AF_1052 is an uncharacterized protein from the heat-loving archaeon Archaeoglobus fulgidus. The site considered here lies mostly on its β-strands, where aromatic and aliphatic side chains sit among charged ones.

Target sequence: HSYTSVSGNLNEKVETDIEIIFVKVTGDATKVNVYFWVKNTGSTRLDADLVRMSDIFFTSSTTYLHFTGSDTGVTFTIENGDGDEYWERGETLKVAVENIDANQMPQDEYLLTFVLYNGVRANDYFSW

The starting design, an 83-residue minibinder: MIRYVNIRIKPLEPDYRFALEDLAENAAFQFRKYLEEKDIEVGEDEAFVNLIVDSDDEEDLNLLKRRAKKQVRALAEMEIELR

Here is the predicted structure of the unmutated complex.
Amino acid sequence: HSYTSVSGNLNEKVETDIEIIFVKVTGDATKVNVYFWVKNTGSTRLDADLVRMSDIFFTSSTTYLHFTGSDTGVTFTIENGDGDEYWERGETLKVAVENIDANQMPQDEYLLTFVLYNGVRANDYFSW
Amino acid sequence: MIRYVNIRIKPLEPDYRFALEDLAENAAFQFRKYLEEKDIEVGEDEAFVNLIVDSDDEEDLNLLKRRAKKQVRALAEMEIELR
Repeated sequence: HSYTSVSGNLNEKVETDIEIIFVKVTGDATKVNVYFWVKNTGSTRLDADLVRMSDIFFTSSTTYLHFTGSDTGVTFTIENGDGDEYWERGETLKVAVENIDANQMPQDEYLLTFVLYNGVRANDYFSW
Repeated sequence: MIRYVNIRIKPLEPDYRFALEDLAENAAFQFRKYLEEKDIEVGEDEAFVNLIVDSDDEEDLNLLKRRAKKQVRALAEMEIELR
């Protein structure tokens, strides 16, 4: 029922904590690739299939880009895991956003926002 | 003016060893504006990045140094010598 679902989601959200620990940017005049690593610092083990539904935002003074796991070039990998089931406490998730058209992403300072499927978010800055 | 940038990267803990190559590549990338040559050596527990850069802008080079160190601070220690 709806409030059972809301209550369950709130408990997971309260117990979930994540931290972006590193952002790597590569690219040239035609393509930009952004890679970032997120550590599960909370107490919740997260279903990898749901994690792949998370949102990724790159924002600057002039640019707003939004990606999801269904977009071409976006991949999620759990480092040192079997990669198929759960993102466990202490494990690091690698997120790759590859082959972004460089015309859509001018060189600038960007805020990276990663929003999990359950609404928990983390931010970090990077330069391109 | 030709300058040398010598970088040593060591993960804060063994569990971050997986990132050494990415950390080294990113460190070199921070200096791309002035980069003439790079040499990256990745070992089991540390990486070395040796760059030749061409710049007269000491202030900007120091800024890039600080940015490179800040980016990895959650994963690694980074020592950078600018000669």

All structures and binding effects below were computed, not measured, and may be mistaken. Each variant was built on the best design so far, called the reference, and compared with it. Mutations always refer to the binder.

## Variant 1: Phe18→Val, Ala74→His, Leu75→Tyr

Phe18, in the binder's first helix, rested against target Trp37, Glu79 and Thr92. In a binder loop, Ala74 and Leu75 touched target Ile21, with the leucine also reaching target Phe22. Replacing all three lowered predicted affinity. No reliable pose emerged, so the cause was unclear, though losing the broad ring at position 18 may have contributed.

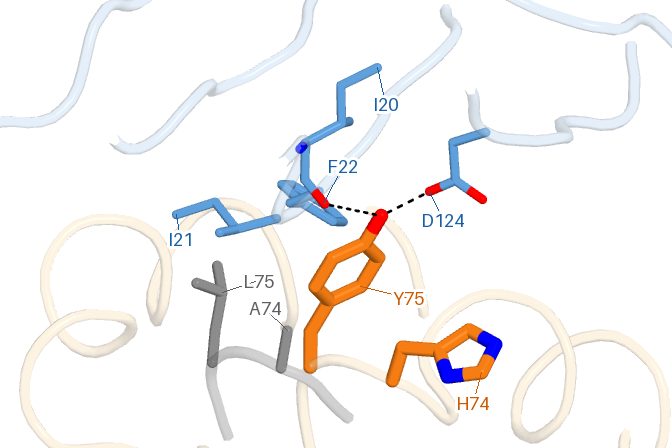
Leu75→Tyr and Ala74→His near target Ile21, Phe22 and Asp124, with old side chains in gray, new ones in orange and target residues in blue. These views use one predicted model apiece and draw its polar contacts as dashes; only those that persist from model to model count as bonds in the text.

## Variant 2: Asp22→Leu, Arg32→Trp, Val72→Trp

Asp22, in the first helix, formed a salt bridge with target Lys24 and lay against target Trp37. The binder's loop residue Arg32 grazed target Trp128, and its second-helix Val72 grazed target Phe22. Predicted binding was reduced, and the binder could not be placed with confidence. The lost charge or the two bulky tryptophans could have been responsible.

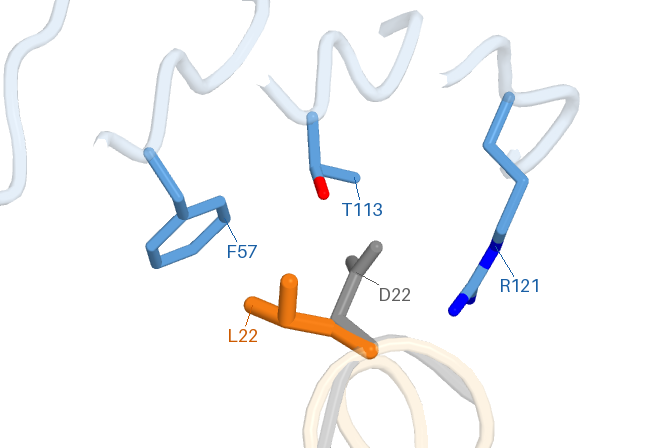
Asp22→Leu, with the old binder overlaid on the new pose and target Phe57, Thr113 and Arg121 drawn.

## Variant 3: Ala19→Leu, Asn26→Phe, Ala74→Ser

In the first helix, Ala19 had no consistent partner, while Asn26 lay against target Phe22 and Lys24. The binder's Ala74 touched target Ile21. Predicted affinity was much higher, and this variant became the reference.

Leu19 now reached target Trp37, Phe26 kept the asparagine's partners, and Ser74 made no lasting contact. Elsewhere, binder Gln71 gained a hydrogen bond to the backbone of target Val23, while binder Tyr16 lost one to target Lys39. Covering the target's aromatic rings with nonpolar side chains probably helped, though no single mutation could be credited.

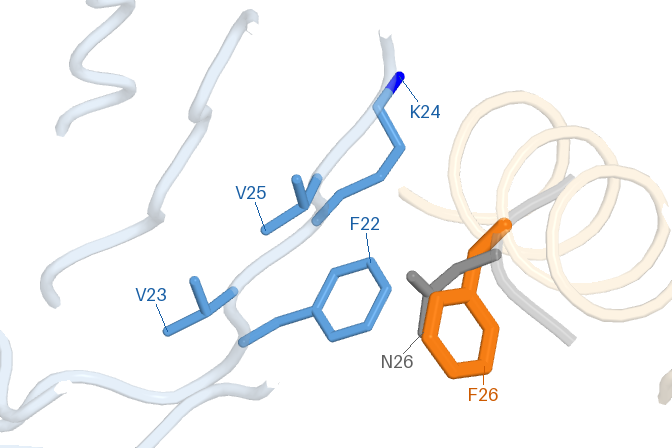
Asn26→Phe beside target Phe22, Val23, Lys24 and Val25.

## Variant 4: Asp22→Trp, Glu25→Ala, Arg32→Ile

Asp22 and Glu25, a helical turn apart, both formed salt bridges with target Lys24, while binder Arg32 brushed target Gln107 and Trp128. The mutations were predicted to diminish binding sharply. There was no dependable pose to inspect, but removing both of the lysine's acidic partners was a plausible cause.

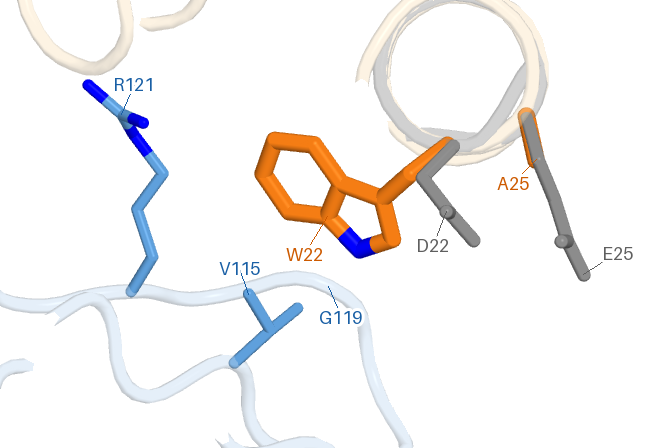
Asp22→Trp and Glu25→Ala, with the old binder overlaid on the new pose and target Val115, Gly119 and Arg121 drawn.

## Variant 5: Asp22→His, Phe26→Ala, Leu75→Val

In the reference, Asp22 met target Lys24 and Trp37, Phe26 covered target Phe22 and Lys24, and Leu75 leaned on target Ile21 and Phe22. Predicted affinity increased, and all three mutations were carried forward.

His22 kept both neighbors, with a hydrogen bond replacing the salt bridge. Ala26 still touched target Phe22, and Val75 target Ile21. Binder Tyr16 regained its bond to target Lys39, while binder Gln71 and Ser74 settled against target Phe22 and Ile21, respectively. The smaller side chains may have let the surrounding residues fit more closely.

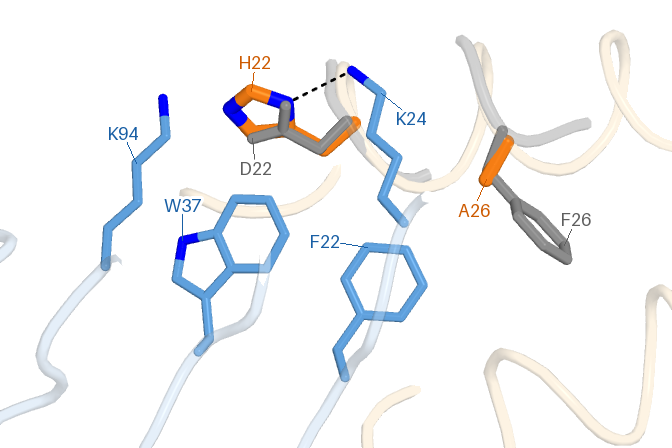
Asp22→His and Phe26→Ala with target Phe22, Lys24, Trp37 and Lys94.

## Variant 6: His22→Asp, Leu23→Ala, Ala26→Phe

Along the first helix, His22 hydrogen-bonded to target Lys24, and Leu23 and Ala26 both contacted target Phe22. Predicted binding was essentially unchanged, so the reference stayed.

Asp22 restored the salt bridge and Phe26 reached target Phe22 and Lys24, but Ala23 only skimmed the target's Phe22 ring. Among other shifts, binder Gln71 moved its hydrogen bond from the backbone of target Val23 to that of Tyr125. Gains and losses may have canceled.

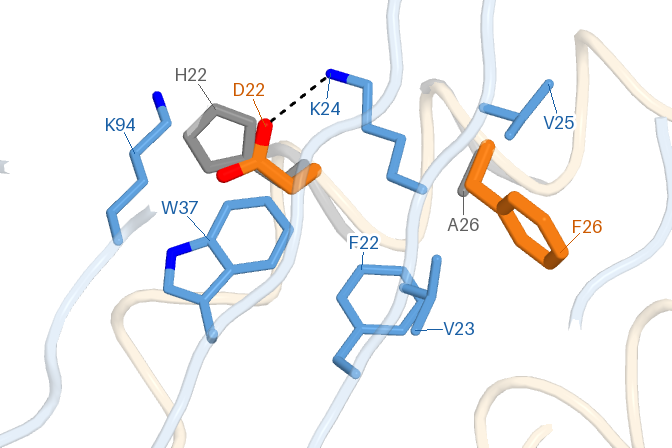
His22→Asp and Ala26→Phe with target Phe22, Val23, Lys24 and Trp37.

## Variant 7: Tyr16→Asn, Leu23→Ile, Val72→Leu

Tyr16, in the first helix, lay on target Ile21 and hydrogen-bonded to target Lys39. Binder Leu23 pressed against target Phe22, which binder Val72 only just reached. A large decrease in predicted affinity followed, with no trustworthy pose. Asparagine lacks tyrosine's reach, and β-branched isoleucine suits a helix less well than leucine, so either might have contributed.

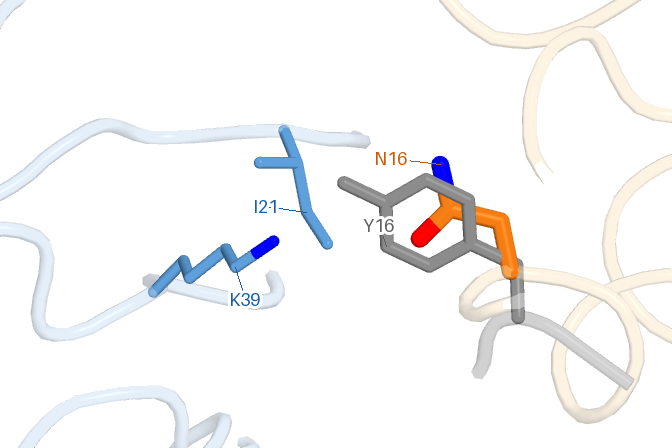
Tyr16→Asn next to target Ile21 and Lys39.

## Variant 8: Phe18→Met, Ala26→Glu, Gln71→Tyr

Phe18 sat against target Trp37, Glu79 and Thr92. Binder Ala26 and second-helix Gln71 shared target Phe22, and the glutamine also bonded to the backbone of target Val23. Predicted binding was greatly reduced, and the binder's placement was uncertain. Possible costs included a charge beside a nonpolar ring and the loss of the glutamine's amide.

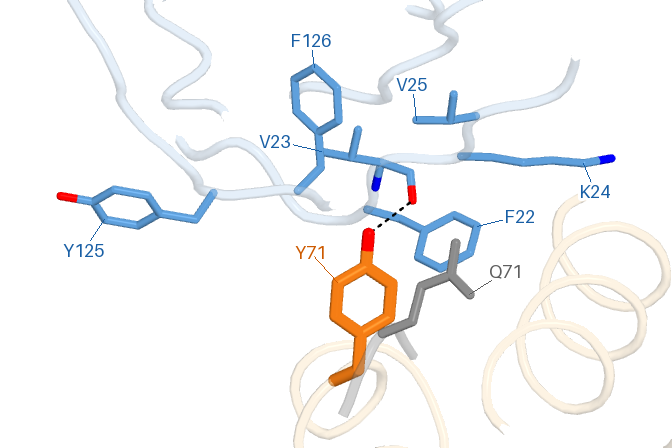
Gln71→Tyr among target Phe22, Val23, Tyr125 and Phe126.

## Variant 9: Gln71→Ile

Here Gln71 was changed alone, in its place against target Phe22 and the backbone of target Val23. Predicted affinity was lower. Ile71 made no hydrogen bond and hardly reached target Phe22, and binder Ser74 came away from target Ile21. An amide can pair with a strand's exposed backbone and a hydrocarbon side chain cannot, which likely explained the loss.

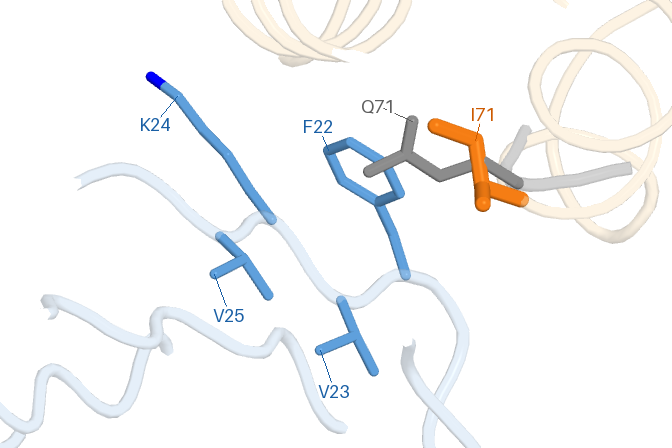
Gln71→Ile beside target Phe22, Val23, Lys24 and Val25.

## Variant 10: Phe18→Arg, Leu23→Ile, Leu82→Ile

Phe18 covered the patch around target Trp37, and Leu23 met target Phe22. Leu82, in a binder strand, had no regular contact with the target. Predicted affinity decreased steeply. Without a credible pose the cause stayed open, although changes to binder Phe18 and Leu23 had both appeared in earlier unfavorable variants.

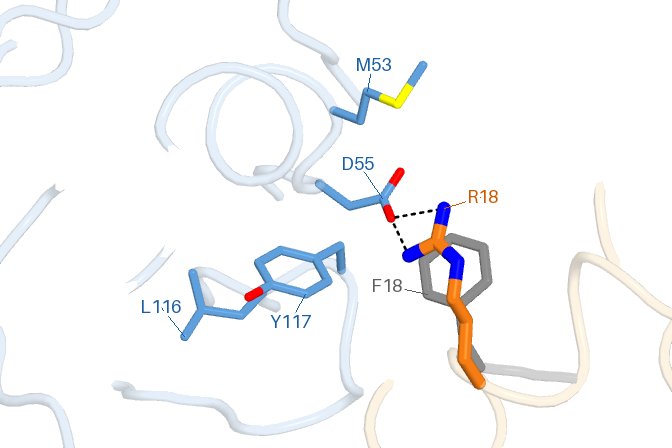
Phe18→Arg, with the old binder overlaid on the new pose and target Met53, Asp55, Leu116 and Tyr117 drawn.

## Variant 11: His22→Asp

His22 lay against target Lys24 and Trp37 and hydrogen-bonded to the lysine. Returning it to aspartate was predicted to boost binding, and this became the reference.

Asp22 kept both contacts and formed the salt bridge again. A carboxylate probably suited the positive lysine better than a mostly neutral histidine did. In hindsight, variant 5 likely gained through one or both of its other mutations, and the two accompanying mutations in variant 6 likely offset the aspartate's benefit.

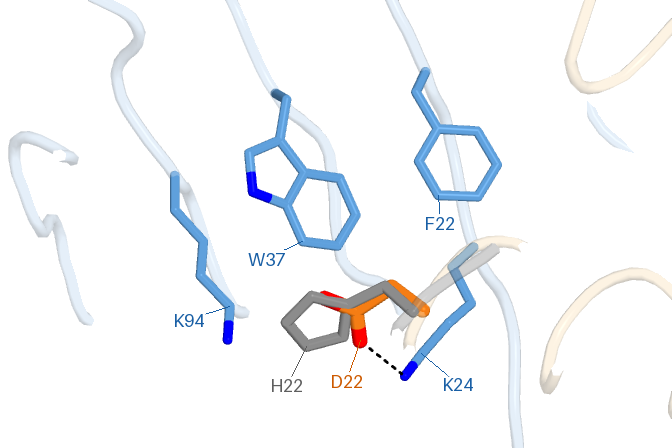
His22→Asp with target Phe22, Lys24, Trp37 and Lys94.

## Variant 12: Val75→Tyr

From its loop, Val75 rested on target Ile21. With tyrosine there, predicted affinity was far lower.

Tyr75 kept that contact and added hydrogen bonds to target Glu19 and the backbone of target Ile20. However, binder Ala26 and Gln71 lost their hold on target Phe22, and binder Tyr16 its bond to target Lys39. The large ring seemed to shift the binder, at a cost that new contacts did not repay.

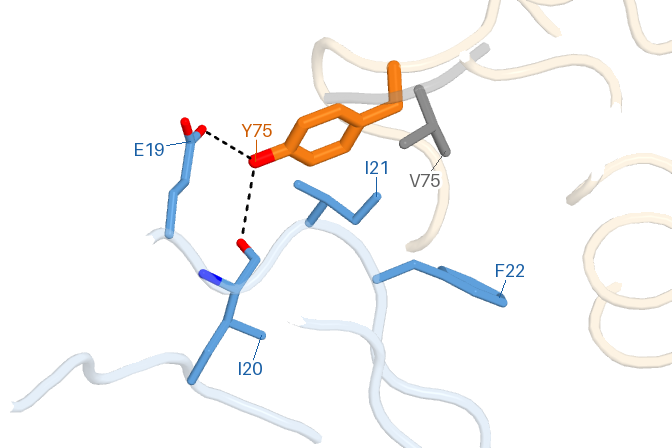
Val75→Tyr near target Glu19, Ile20, Ile21 and Phe22.

## Variant 13: Gln71→Ile

With Asp22 back in the binder, Gln71 still touched target Phe22 and bonded to the backbone of target Val23. This time isoleucine was predicted to diminish binding greatly. It again lacked the hydrogen bond and only grazed target Phe22, and binder Phe18 lost contact with target Trp37. Two losses in different backgrounds suggested that the glutamine helped anchor the binder.

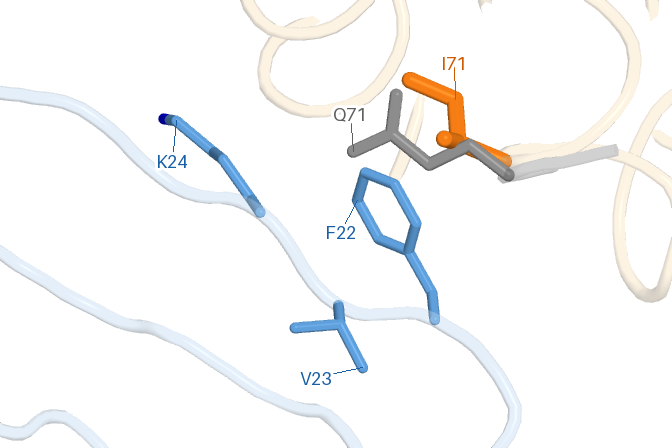
Gln71→Ile beside target Phe22, Val23 and Lys24.

## Variant 14: Tyr16→Asp, Phe18→Thr, Ser74→Phe

Tyr16 engaged target Ile21 and Lys39, Phe18 spanned target Trp37, Glu79 and Thr92, and Ser74 touched target Ile21. Together, the mutations reduced predicted binding.

Asp16 formed a salt bridge with target Lys39 and Phe74 stayed on target Ile21, but Thr18 merely brushed target Glu79. Binder Arg67 and Arg73 gained salt bridges to target Glu109 and Asp124, respectively. The extra charge pairs apparently could not replace the lost aromatic packing.

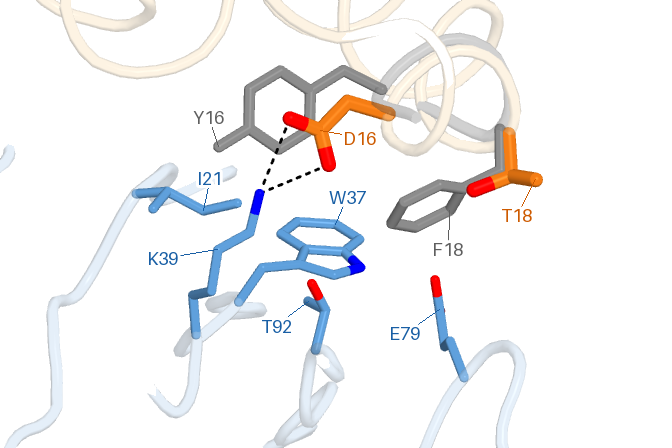
Tyr16→Asp and Phe18→Thr with target Ile21, Trp37, Lys39, Glu79 and Thr92.

## Variant 15: Phe29→Leu, Arg32→Met, Val72→Leu

Phe29, in the first helix, nestled against target Val25, Thr26 and Trp128. Binder Arg32 skimmed target Gln107 and Trp128, and binder Val72 contacted target Phe22. Predicted affinity decreased by a wide margin.

Leu29 only grazed target Lys24 and Thr26, Met32 found no stable partner, and Leu72 remained on target Phe22. Contacts shifted farther along the helix too, with binder Phe18 leaving target Trp37. Losing the ring at position 29 was a likely cause, though it was not tested alone.

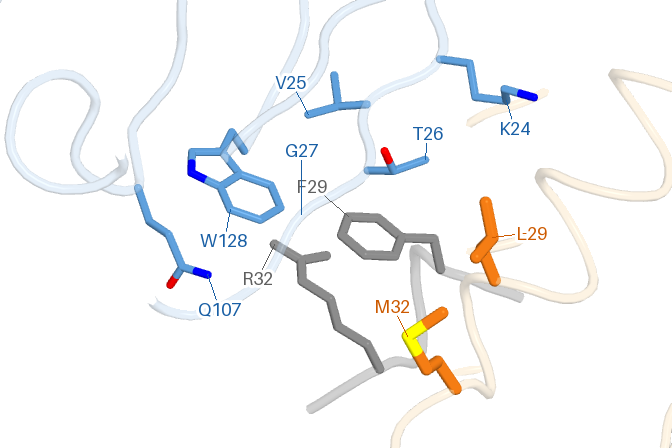
Phe29→Leu and Arg32→Met with target Lys24, Val25, Thr26, Gln107 and Trp128.

## Variant 16: Glu77→Gly

Glu77 sat in a binder strand and made no persistent contact with the target. Glycine left predicted binding about the same, and the reference was kept. Gly77 had no target partner either, which probably explained the tolerance. Elsewhere, binder Phe29 gained contact with target Gly27, and binder Asp22 lost its packing against target Lys24 but not its salt bridge.

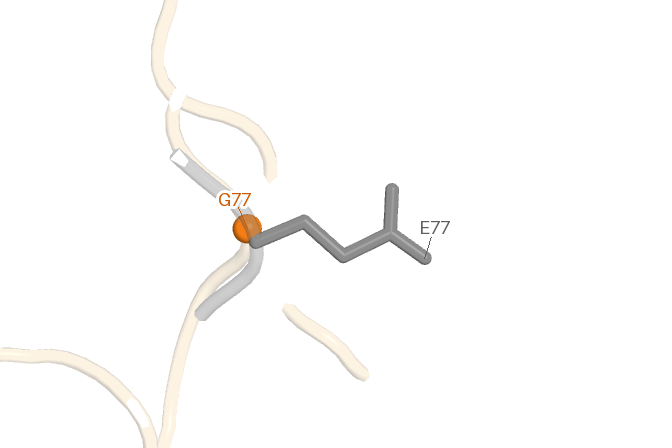
Glu77→Gly, with no target residue near enough to be drawn.

## The final design and what the target favors

The best design overall was variant 11, with a predicted affinity far higher than the start's and a confidently modelled interface. Its net mutations were Ala19→Leu, Asn26→Ala, Ala74→Ser and Leu75→Val.

Final sequence: MIRYVNIRIKPLEPDYRFLLEDLAEAAAFQFRKYLEEKDIEVGEDEAFVNLIVDSDDEEDLNLLKRRAKKQVRSVAEMEIELR

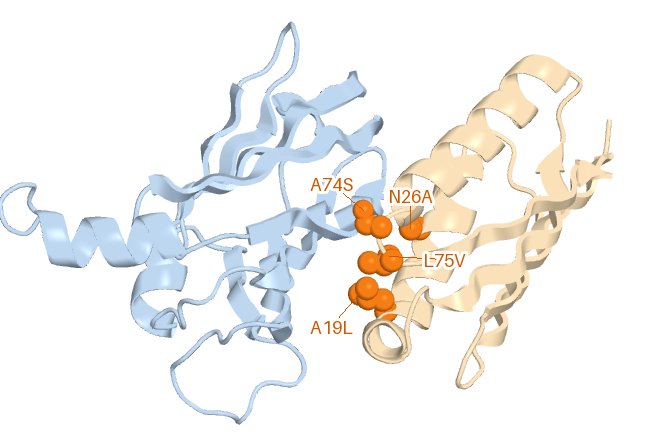
The whole final complex, with the target in pale blue, the binder in pale orange and side chains that differ from the start as orange spheres.

The predictions favored a first helix with two aromatic anchors: Phe18 on target Trp37, Glu79 and Thr92, and Phe29 on target Val25, Thr26 and Trp128. Nearby, binder Tyr16 spanned target Ile21 and Lys39. Every variant that replaced one of these rings fared worse, although always alongside other mutations. Between the anchors, the favored side chains were nonpolar, with Leu19 on target Trp37, and Leu23 and Ala26 joining second-helix Val72 around target Phe22.

Single mutations gave the clearest evidence. Binder position 22 favored aspartate over histidine, sharing target Lys24 with binder Glu25. Position 71 favored a glutamine able to bond to the backbone of target Val23, and position 75 favored compact valine over tyrosine against target Ile21.

The predictions argued against trimming the aromatic anchors, removing the acids around target Lys24, making position 71 nonpolar or placing a large ring at position 75. Added hydrogen bonds and salt bridges did not pay off when the existing packing was lost along the way.